The target was a heavy-metal-associated domain-containing protein from an unclassified Marinobacter, possibly a single domain of it.

Target sequence: MKTTLLILTLMGALVHIAAMPPKAYADETQSARQSTTTLRIDDMSTPACPALVEAAVAKVRGVESVKASLDTKTAIVYYDASQSAPRDFMLAIRKDVGFHSEIQQ

Starting design, a 94-residue minibinder: SREKEELISDVRHQLDEIKDLRIEYLHVLGTGDSDEAREAVDDLKDLRDRLKELKGEFERAVGDDDDDDVGEVRSSLNTQLDFIEIVLKAYEKQ

A model of the two together, with the target as the first chain:
């Protein structure tokens, strides 16, 4: 009597393709219409730097306010996301102040 | 006109040079010793005078022209002056 083996080719590999959940990583804190981003600006080292960063970012369309701090080396930008994005603030700081910046989230 | 286009091009080139120098002097202020910082302040004052002269030459040449390129150059001249004044004010009381 010879054993007959049933070959099960299961769905395993095919099912794995559908298991790609969306990345639900939200870094937004805010009221309904105002967006906020925080930039890290390690090059801010002197008393003039916060005012320069604020002046550069304030010229970007859609920026409602900006607060730079020498103590934390950060700038917090409050803005209308339909008009601008964090990349626009980073470019303005680079072009007008000469500083590199990074989104701190 | 060709003369206006050449003026605008020349002023834009000088504004780019002035911006690069301003950023370099700001870097020296952040990293240099007290003698280097004092020299950078003096260099910023000279750069401010150069920029005021450039602005004066530009305004005399264009007058009340409302061309978009003239307006952009005028805005850039003023922005550069504002940035230099921010730095000089921070060091004026030191």
């Amino acid at each position: 009597m010879k054993t007959t083996l049933l070959i099960l080719t299961l769905m395993g590999a095919l099912v794995h393709i559908a298991a790609m959940p969306p990345k639900a990583y939200a870094d937004e804190t805010q009221s309904a219409r105002q967006s906020t981003t925080t930039l890290r600006i390690d090059d801010m080292s002197t008393p003039a730097c916060p005012a320069l960063v604020e002046a550069a970012v304030a010229k970007v369309r859609g920026v409602e306010s900006v607060k730079a701090s020498l103590d934390t080396k950060t700038a917090i930008v409050y803005y209308d996301a339909s008009q601008s994005a964090p990349r626009d603030f980073m470019l303005a700081i680079r072009k007008d102040v000469g500083f590199h910046s990074e989104i701190q989230q | 006109s060709r003369e206006k286009e050449e003026l605008i091009s020349d002023v834009r080139h000088q504004l780019d040079e002035i911006k690069d120098l301003r950023i370099e002097y700001l870097h020296v202020l952040g990293t240099g010793d007290s003698d280097e910082a004092r020299e950078a302040v003096d260099d910023l004052k000279d750069l401010r005078d150069r920029l005021k002269e450039l602005k004066g030459e530009f305004e005399r040449a264009v007058g009340d022209d409302d061309d978009d390129d003239v307006g952009e150059v005028r805005s850039s001249l003023n922005t550069q002056l504002d940035f230099i004044e921010i730095v000089l004010k921070a060091y004026e009381k030191q």

The binder sat on the target with its first and third helices. From helix 1, Arg22 hydrogen-bonded to the backbone of target Asp96, Ile23 lay against Val97 and Gly98, and Leu26 met Leu52 and Phe99. From helix 3, Phe83, Ile86 and Val87 gathered around target Leu52, while Ala90 touched Ala48.

All structures and binding effects here were computed, not measured, and may be mistaken. Each mutant was made from the best binder so far, the incumbent, and compared with it.

## Mutant 1

Lys19 to Gly and Leu29 to Lys replaced residues that grazed target Lys95 and Thr46, respectively. Predicted binding strength shrank. Neither new residue held a contact, and the binder shifted. Glycine may have destabilized helix 1, though its effect was not isolated.

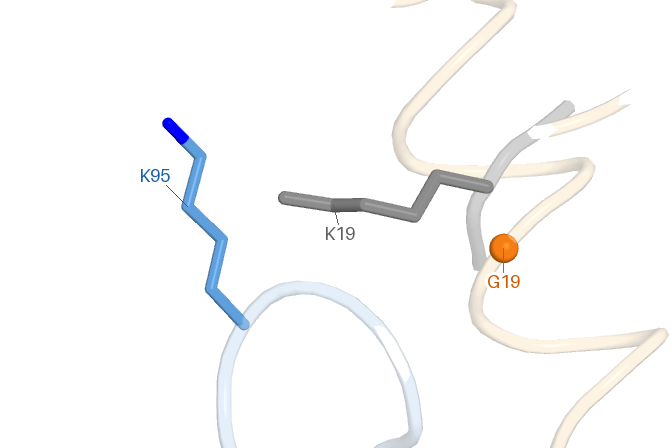
Lys19 to Gly near target Lys95, with the old side chain gray, the new residue orange and the target blue. Throughout, dashed lines are the polar contacts of just the one model drawn; the discussion ignores those that don't recur across predictions.

## Mutant 2

Ile23 to Met altered the contact with target Val97 and Gly98, while Phe83 to His changed the ring lying on target Leu52, Ala55, Ala56, Asp96 and Val97. Built into the incumbent, the pair was predicted to loosen binding. In a shifted pose, Met23 met target Gly98 and Phe99. His83 bonded to the target's Asp96 backbone but left both alanines, suggesting that a polar ring suited this largely nonpolar patch less well.

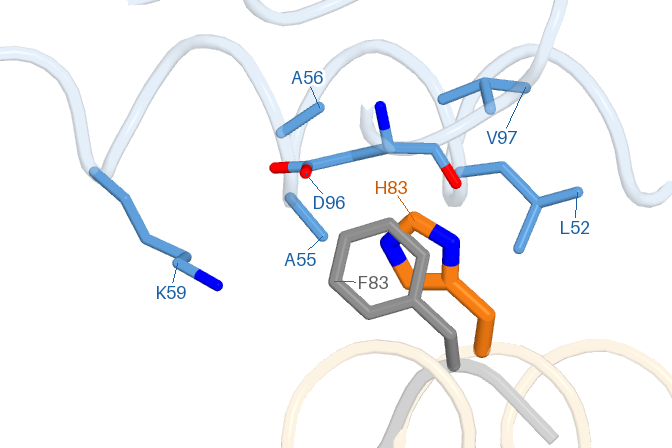
Phe83 to His, with target Leu52, Ala55, Ala56, Asp96 and Val97.

## Mutant 3

Leu26 to Phe enlarged the residue on target Leu52 and Phe99, and Phe83 to Leu shortened another partner of Leu52. Modeling suggested much looser binding than the incumbent's. The binder could not be placed reliably, leaving no contacts to explain the loss.

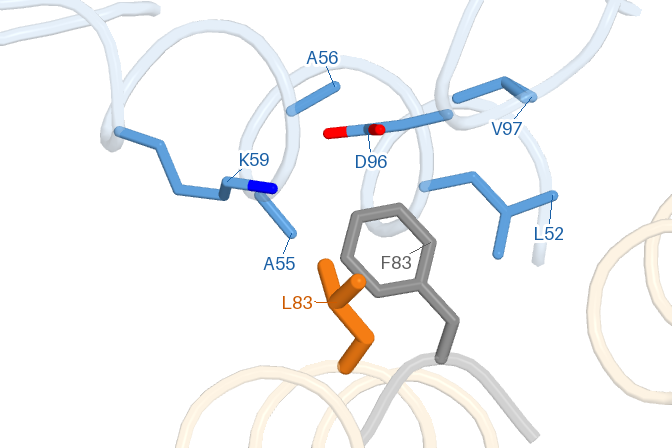
Phe83 to Leu, with target Leu52, Ala55, Ala56, Asp96 and Val97.

## Mutant 4

Arg22 to Tyr changed the partner of the target's Asp96 backbone, and Val87 to Ile added bulk against target Leu52. Affinity was estimated to be lower than the incumbent's. Both contacts survived, but the binder moved and its Ile23 left target Gly98, perhaps to accommodate the new shapes.

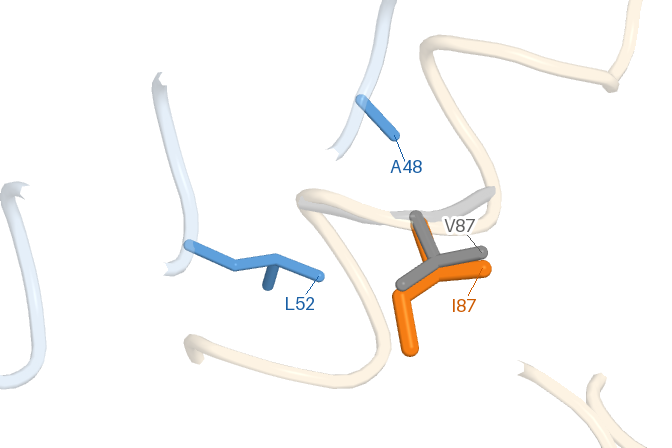
Val87 to Ile beside target Ala48 and Leu52.

## Mutant 5

Gly30 to Asn and Ala90 to Phe enlarged two small residues, the first skimming target Ser45 and Thr46, the second resting on Ala48. Computed binding strength grew, and this mutant became the incumbent. The pose shifted, with Asn30 hydrogen-bonding to target Thr46 and Phe90 covering target Pro47, Ala48 and Ala51. An amide suits a polar loop, and a ring can bury proline and alanine, so either mutation may have helped.

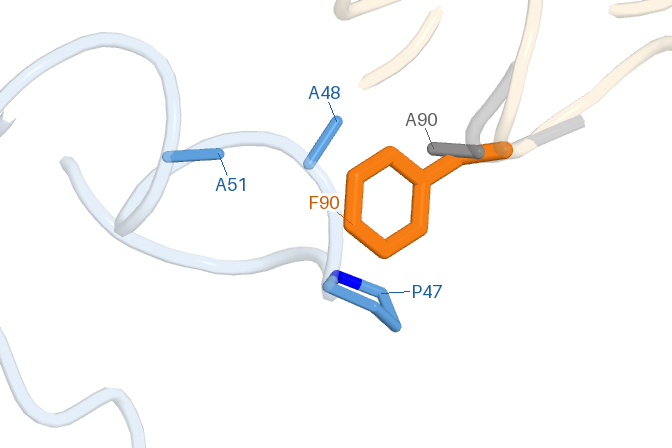
Ala90 to Phe beside target Pro47, Ala48 and Ala51.

## Mutant 6

Ile23 to Val trimmed the residue on target Val97 and Gly98, and Thr79 to Glu put a charge on the one against target Lys59. Together they loosened predicted binding. Glu79 formed a salt bridge with Lys59, but Val23 lost Gly98. The charge pair may have been worth less than the lost packing.

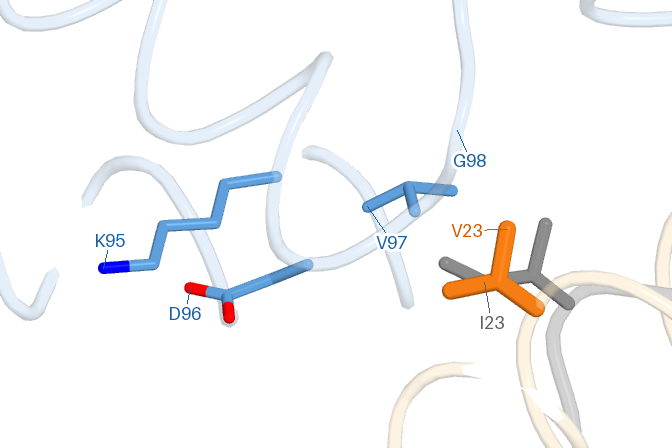
Ile23 to Val, with target Lys95, Asp96, Val97 and Gly98.

## Mutant 7

Lys19 to Glu reversed a charge at the fringe of target Lys95 and Asp96, while Phe90 to Leu removed the ring from target Pro47, Ala48 and Ala51. The modeled complex indicated much looser binding. Glu19 sat near Asp96, probably repelling it, and Leu90 reached only Ala48.

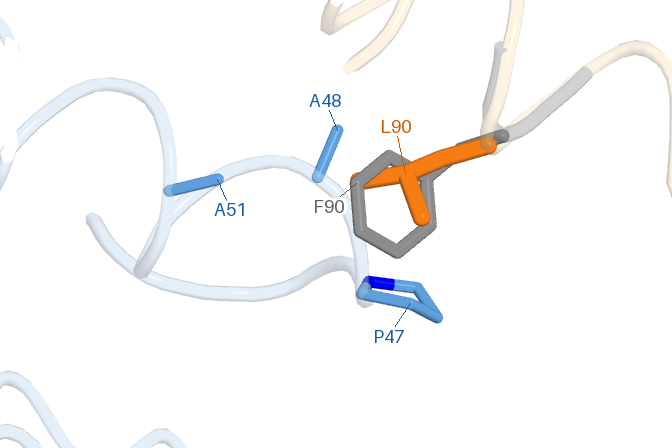
Phe90 to Leu beside target Pro47, Ala48 and Ala51.

## Mutant 8

Thr79 to Ser shortened the residue against target Lys59, and Gln80 to Arg replaced one with no lasting contact. Estimated affinity fell far below the incumbent's. Ser79 hydrogen-bonded to Lys59, while Arg80 found no partner. Binder Ile23 lost target Val97, Phe83 traded Ala55 for Val97, and Asn30 lost its bond to Thr46, suggesting a disturbance across both helices.

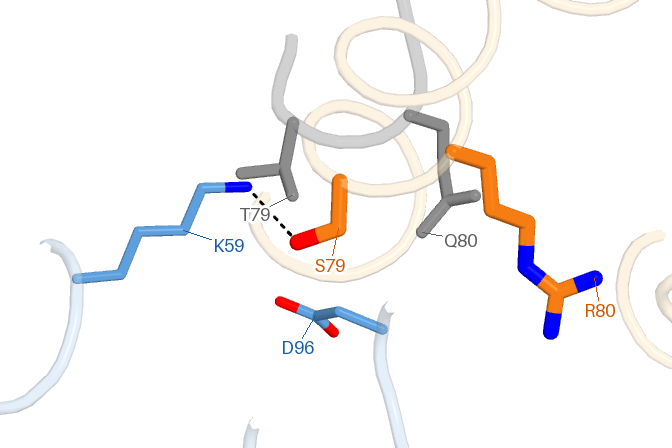
Thr79 to Ser and Gln80 to Arg, with target Lys59 and Asp96.

## Mutant 9

Asp82 to Asn neutralized a salt-bridge partner of target Lys59, and Phe90 to Leu again replaced the ring on target Pro47, Ala48 and Ala51. Predicted binding strength declined. Asn82 only brushed target Ala55, and Leu90 missed Ala51. Leucine covered less in both mutants that carried it, which plausibly contributed to both losses.

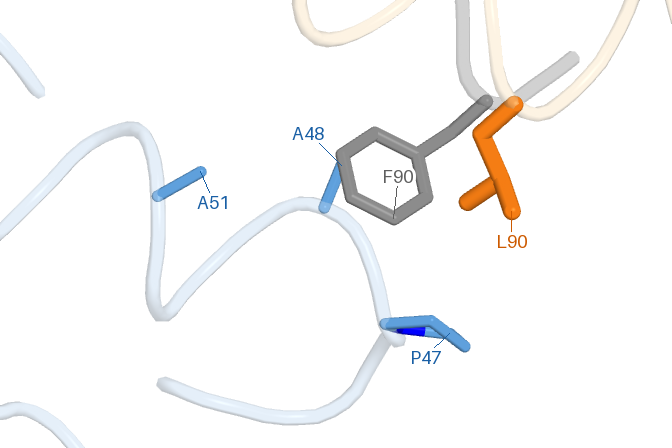
Phe90 to Leu, with target Pro47, Ala48 and Ala51.

## Mutant 10

His13 to Glu changed a residue with no stable contact, and Leu29 to Tyr one that grazed target Thr46. Introduced into the incumbent, they were expected to loosen binding. Neither new side chain engaged the target. Binder Glu72 gained a salt bridge to target Lys95, but Ile23 and Leu26 came away from target Val97 and Leu52, respectively, so the cost was possibly indirect.

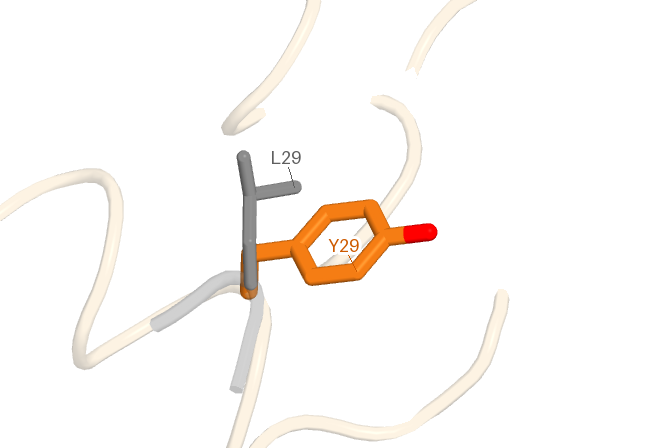
Leu29 to Tyr, with the old binder laid onto the new pose and no target residue near enough to draw.

## Mutant 11

Asp69 to Glu lengthened a residue without a regular partner, while Phe83 to Ile replaced the ring on target Leu52, Ala55, Ala56 and Asp96. Modeling pointed to far looser binding. No dependable pose emerged, as in mutant 3, where position 83 had also become aliphatic.

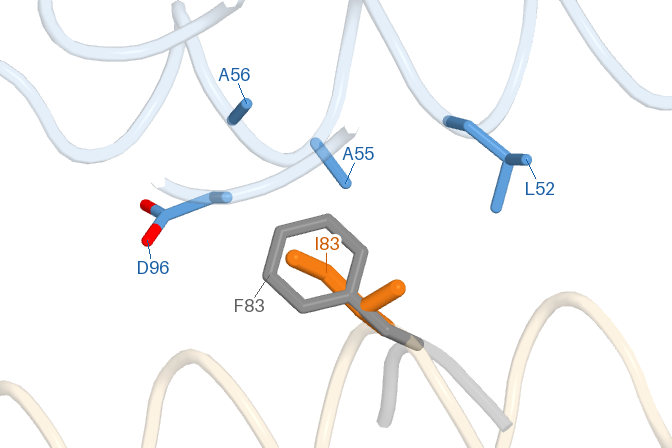
Phe83 to Ile, with target Leu52, Ala55, Ala56 and Asp96.

## Mutant 12

Leu29 to Tyr, at the edge of target Thr46, was paired with Ala37 to Met, at a helix 2 position with no sustained contact. Affinity was estimated to be higher than the incumbent's, and both mutations were carried forward.

Tyr29 lay against target Thr46 and Pro47, while Met37 stayed off the target. Binder Arg22 and His27 gained bonds to the backbone of target Val97 and Asp43, and Leu26 reached target Cys49, although some contacts went, including Asn30's bond to Thr46. The ring probably added useful packing, but it had not engaged in mutant 10, so any benefit seemed to depend on the accompanying mutation.

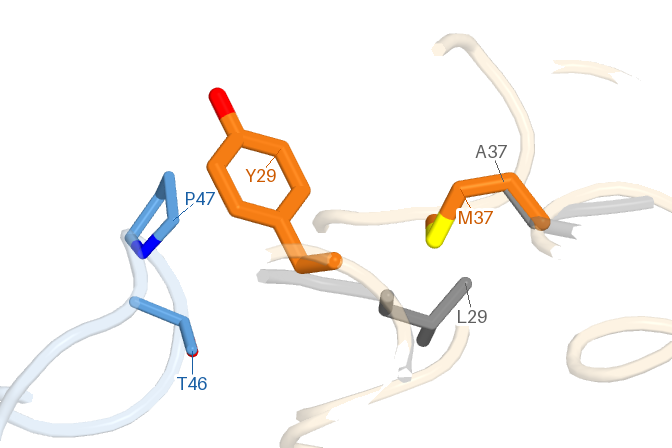
Leu29 to Tyr and Ala37 to Met, with target Thr46 and Pro47 and the old binder laid onto the new pose.

## Mutant 13

Lys19 to Thr and Arg22 to Thr replaced residues that now bonded to the target backbone, the lysine at Lys95 and the arginine at Asp96 and Val97. Predicted binding strength shrank sharply. The binder's placement was uncertain, but threonine was probably too short to make those bonds.

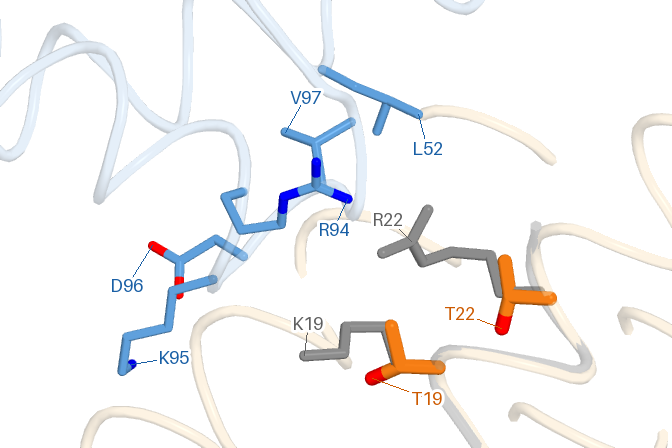
Lys19 to Thr and Arg22 to Thr, laid onto the earlier pose, with target Leu52 and Arg94 through Val97.

## Mutant 14

Tyr29 to Gln took one ring off target Thr46 and Pro47, and Phe83 to Met took another from the patch around target Leu52. The pair was predicted to loosen binding greatly. Gln29 merely skimmed Thr46, while Met83 kept target Leu52, Ala55 and Ala56 but lost Asp96 and Val97. Flexible chains apparently could not match the rings' coverage.

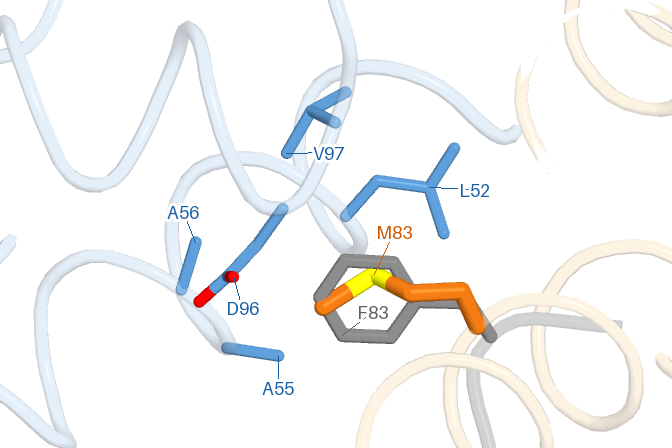
Phe83 to Met, with target Leu52, Ala55, Ala56, Asp96 and Val97.

## Mutant 15

Asp49 to Ala changed a helix 2 residue with no persistent contact, alongside Phe83 to Ile on the target's Leu52 patch. The modeled complex suggested much weaker binding. Ile83 retained only target Asp96. Isoleucine here had now fared badly with two different companions, making the missing ring the likelier cause.

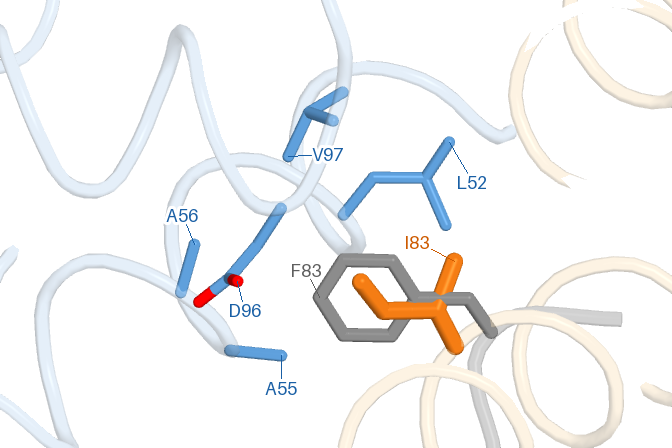
Phe83 to Ile, with target Leu52, Ala55, Ala56, Asp96 and Val97.

## Mutant 16

Lys19 to Thr shortened the partner of the target's Lys95 backbone, and Ile23 to Gln made the residue on target Gly98 polar. Estimated affinity was far below the incumbent's. Gln23 bonded to the target's Val97 backbone, but Thr19 held nothing, and binder Leu26 and His27 left target Phe99. The new bond seemingly could not offset these losses.

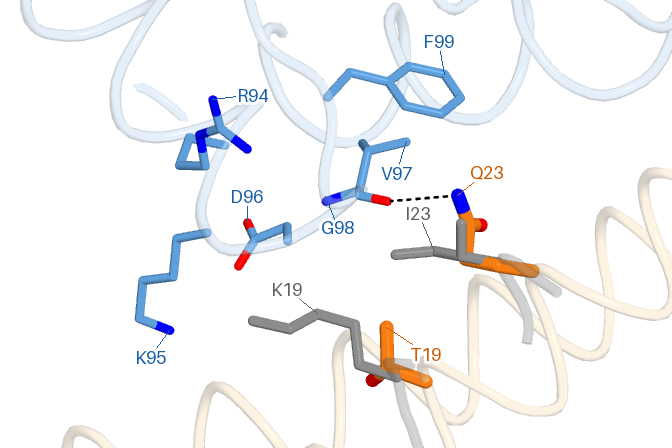
Ile23 to Gln and Lys19 to Thr, with target Arg94 through Phe99.

## Mutant 17

Glu5 to Gln, at a position with no stable contact, accompanied Lys19 to Thr, which again replaced the partner of target Lys95. Computed binding strength dropped steeply. Thr19 only grazed target Asp96, and binder His27 lost target Asp43 and Phe99. Every mutant carrying Thr19 had fared much worse, suggesting that lysine's reach or charge mattered.

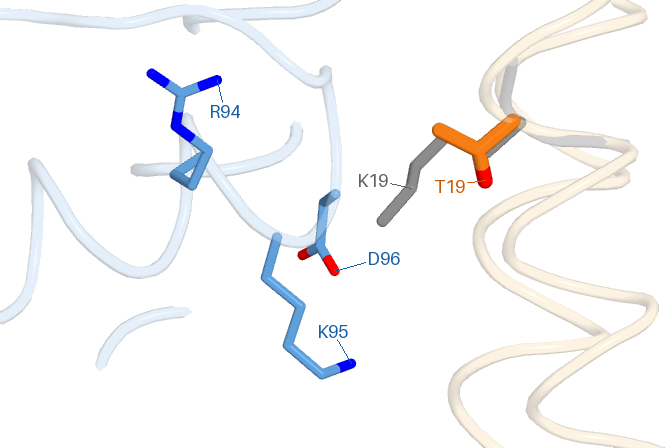
Lys19 to Thr beside target Arg94, Lys95 and Asp96.

## Mutant 18

Glu72 to Leu replaced a salt-bridge partner of target Lys95, and Phe90 to Arg put a charge over target Pro47, Ala48 and Ala51. Built into the incumbent, they greatly loosened predicted binding. Leu72 made no lasting contact, Arg90 missed Ala51, and binder Lys19 lost its backbone bond. Both new side chains were probably mismatched to their surroundings.

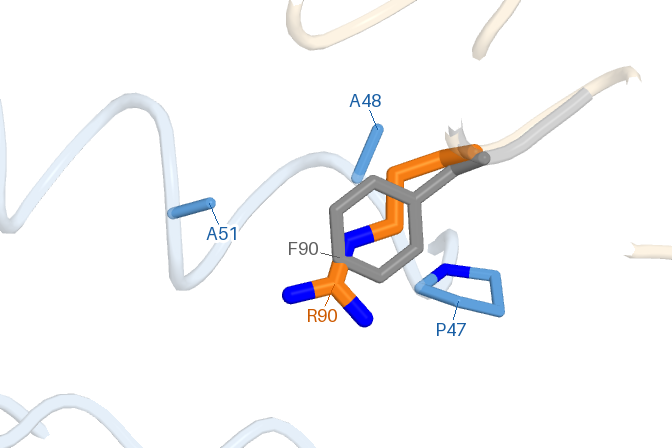
Phe90 to Arg beside target Pro47, Ala48 and Ala51.

## The final design

The best design was mutant 12, which carried Leu29 to Tyr, Gly30 to Asn, Ala37 to Met and Ala90 to Phe. It was predicted to bind far better than the start.

Final sequence: SREKEELISDVRHQLDEIKDLRIEYLHVYNTGDSDEMREAVDDLKDLRDRLKELKGEFERAVGDDDDDDVGEVRSSLNTQLDFIEIVLKFYEKQ

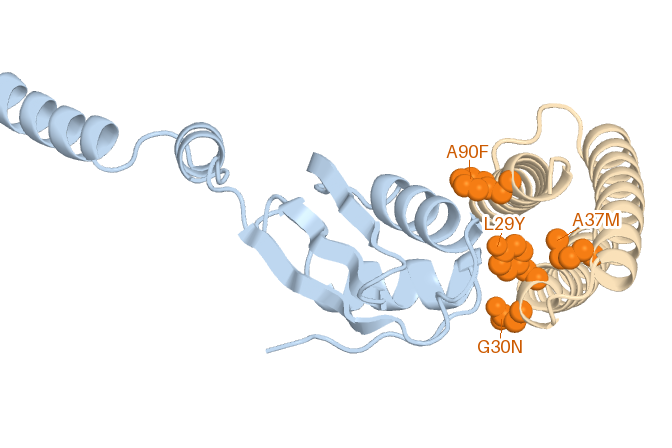
The final complex, with the target pale blue, the binder pale orange and side chains that differ from the start as orange spheres.

## What the predictions favored

The predictions favored a nonpolar center, with binder Leu26, Phe83, Ile86 and Val87 around target Leu52 and Ile23 on target Gly98. They also favored aromatic rings around target Pro47, namely Phe90 and, less consistently, Tyr29.

At the polar edges, the preferred design used long, positive side chains at 19 and 22 to reach the target backbone from Lys95 to Val97, and Glu72 to pair with target Lys95. Binder His27, Asn30 and Tyr91 hydrogen-bonded to the target loop from Asp43 to Thr46.

Because mutations came in pairs, individual roles remained inferences. With that caveat, the predictions argued against smaller or more polar replacements for Phe83, Phe90 or Ile23, against short or acidic residues at 19, and against giving up nonpolar packing for a new hydrogen bond or salt bridge.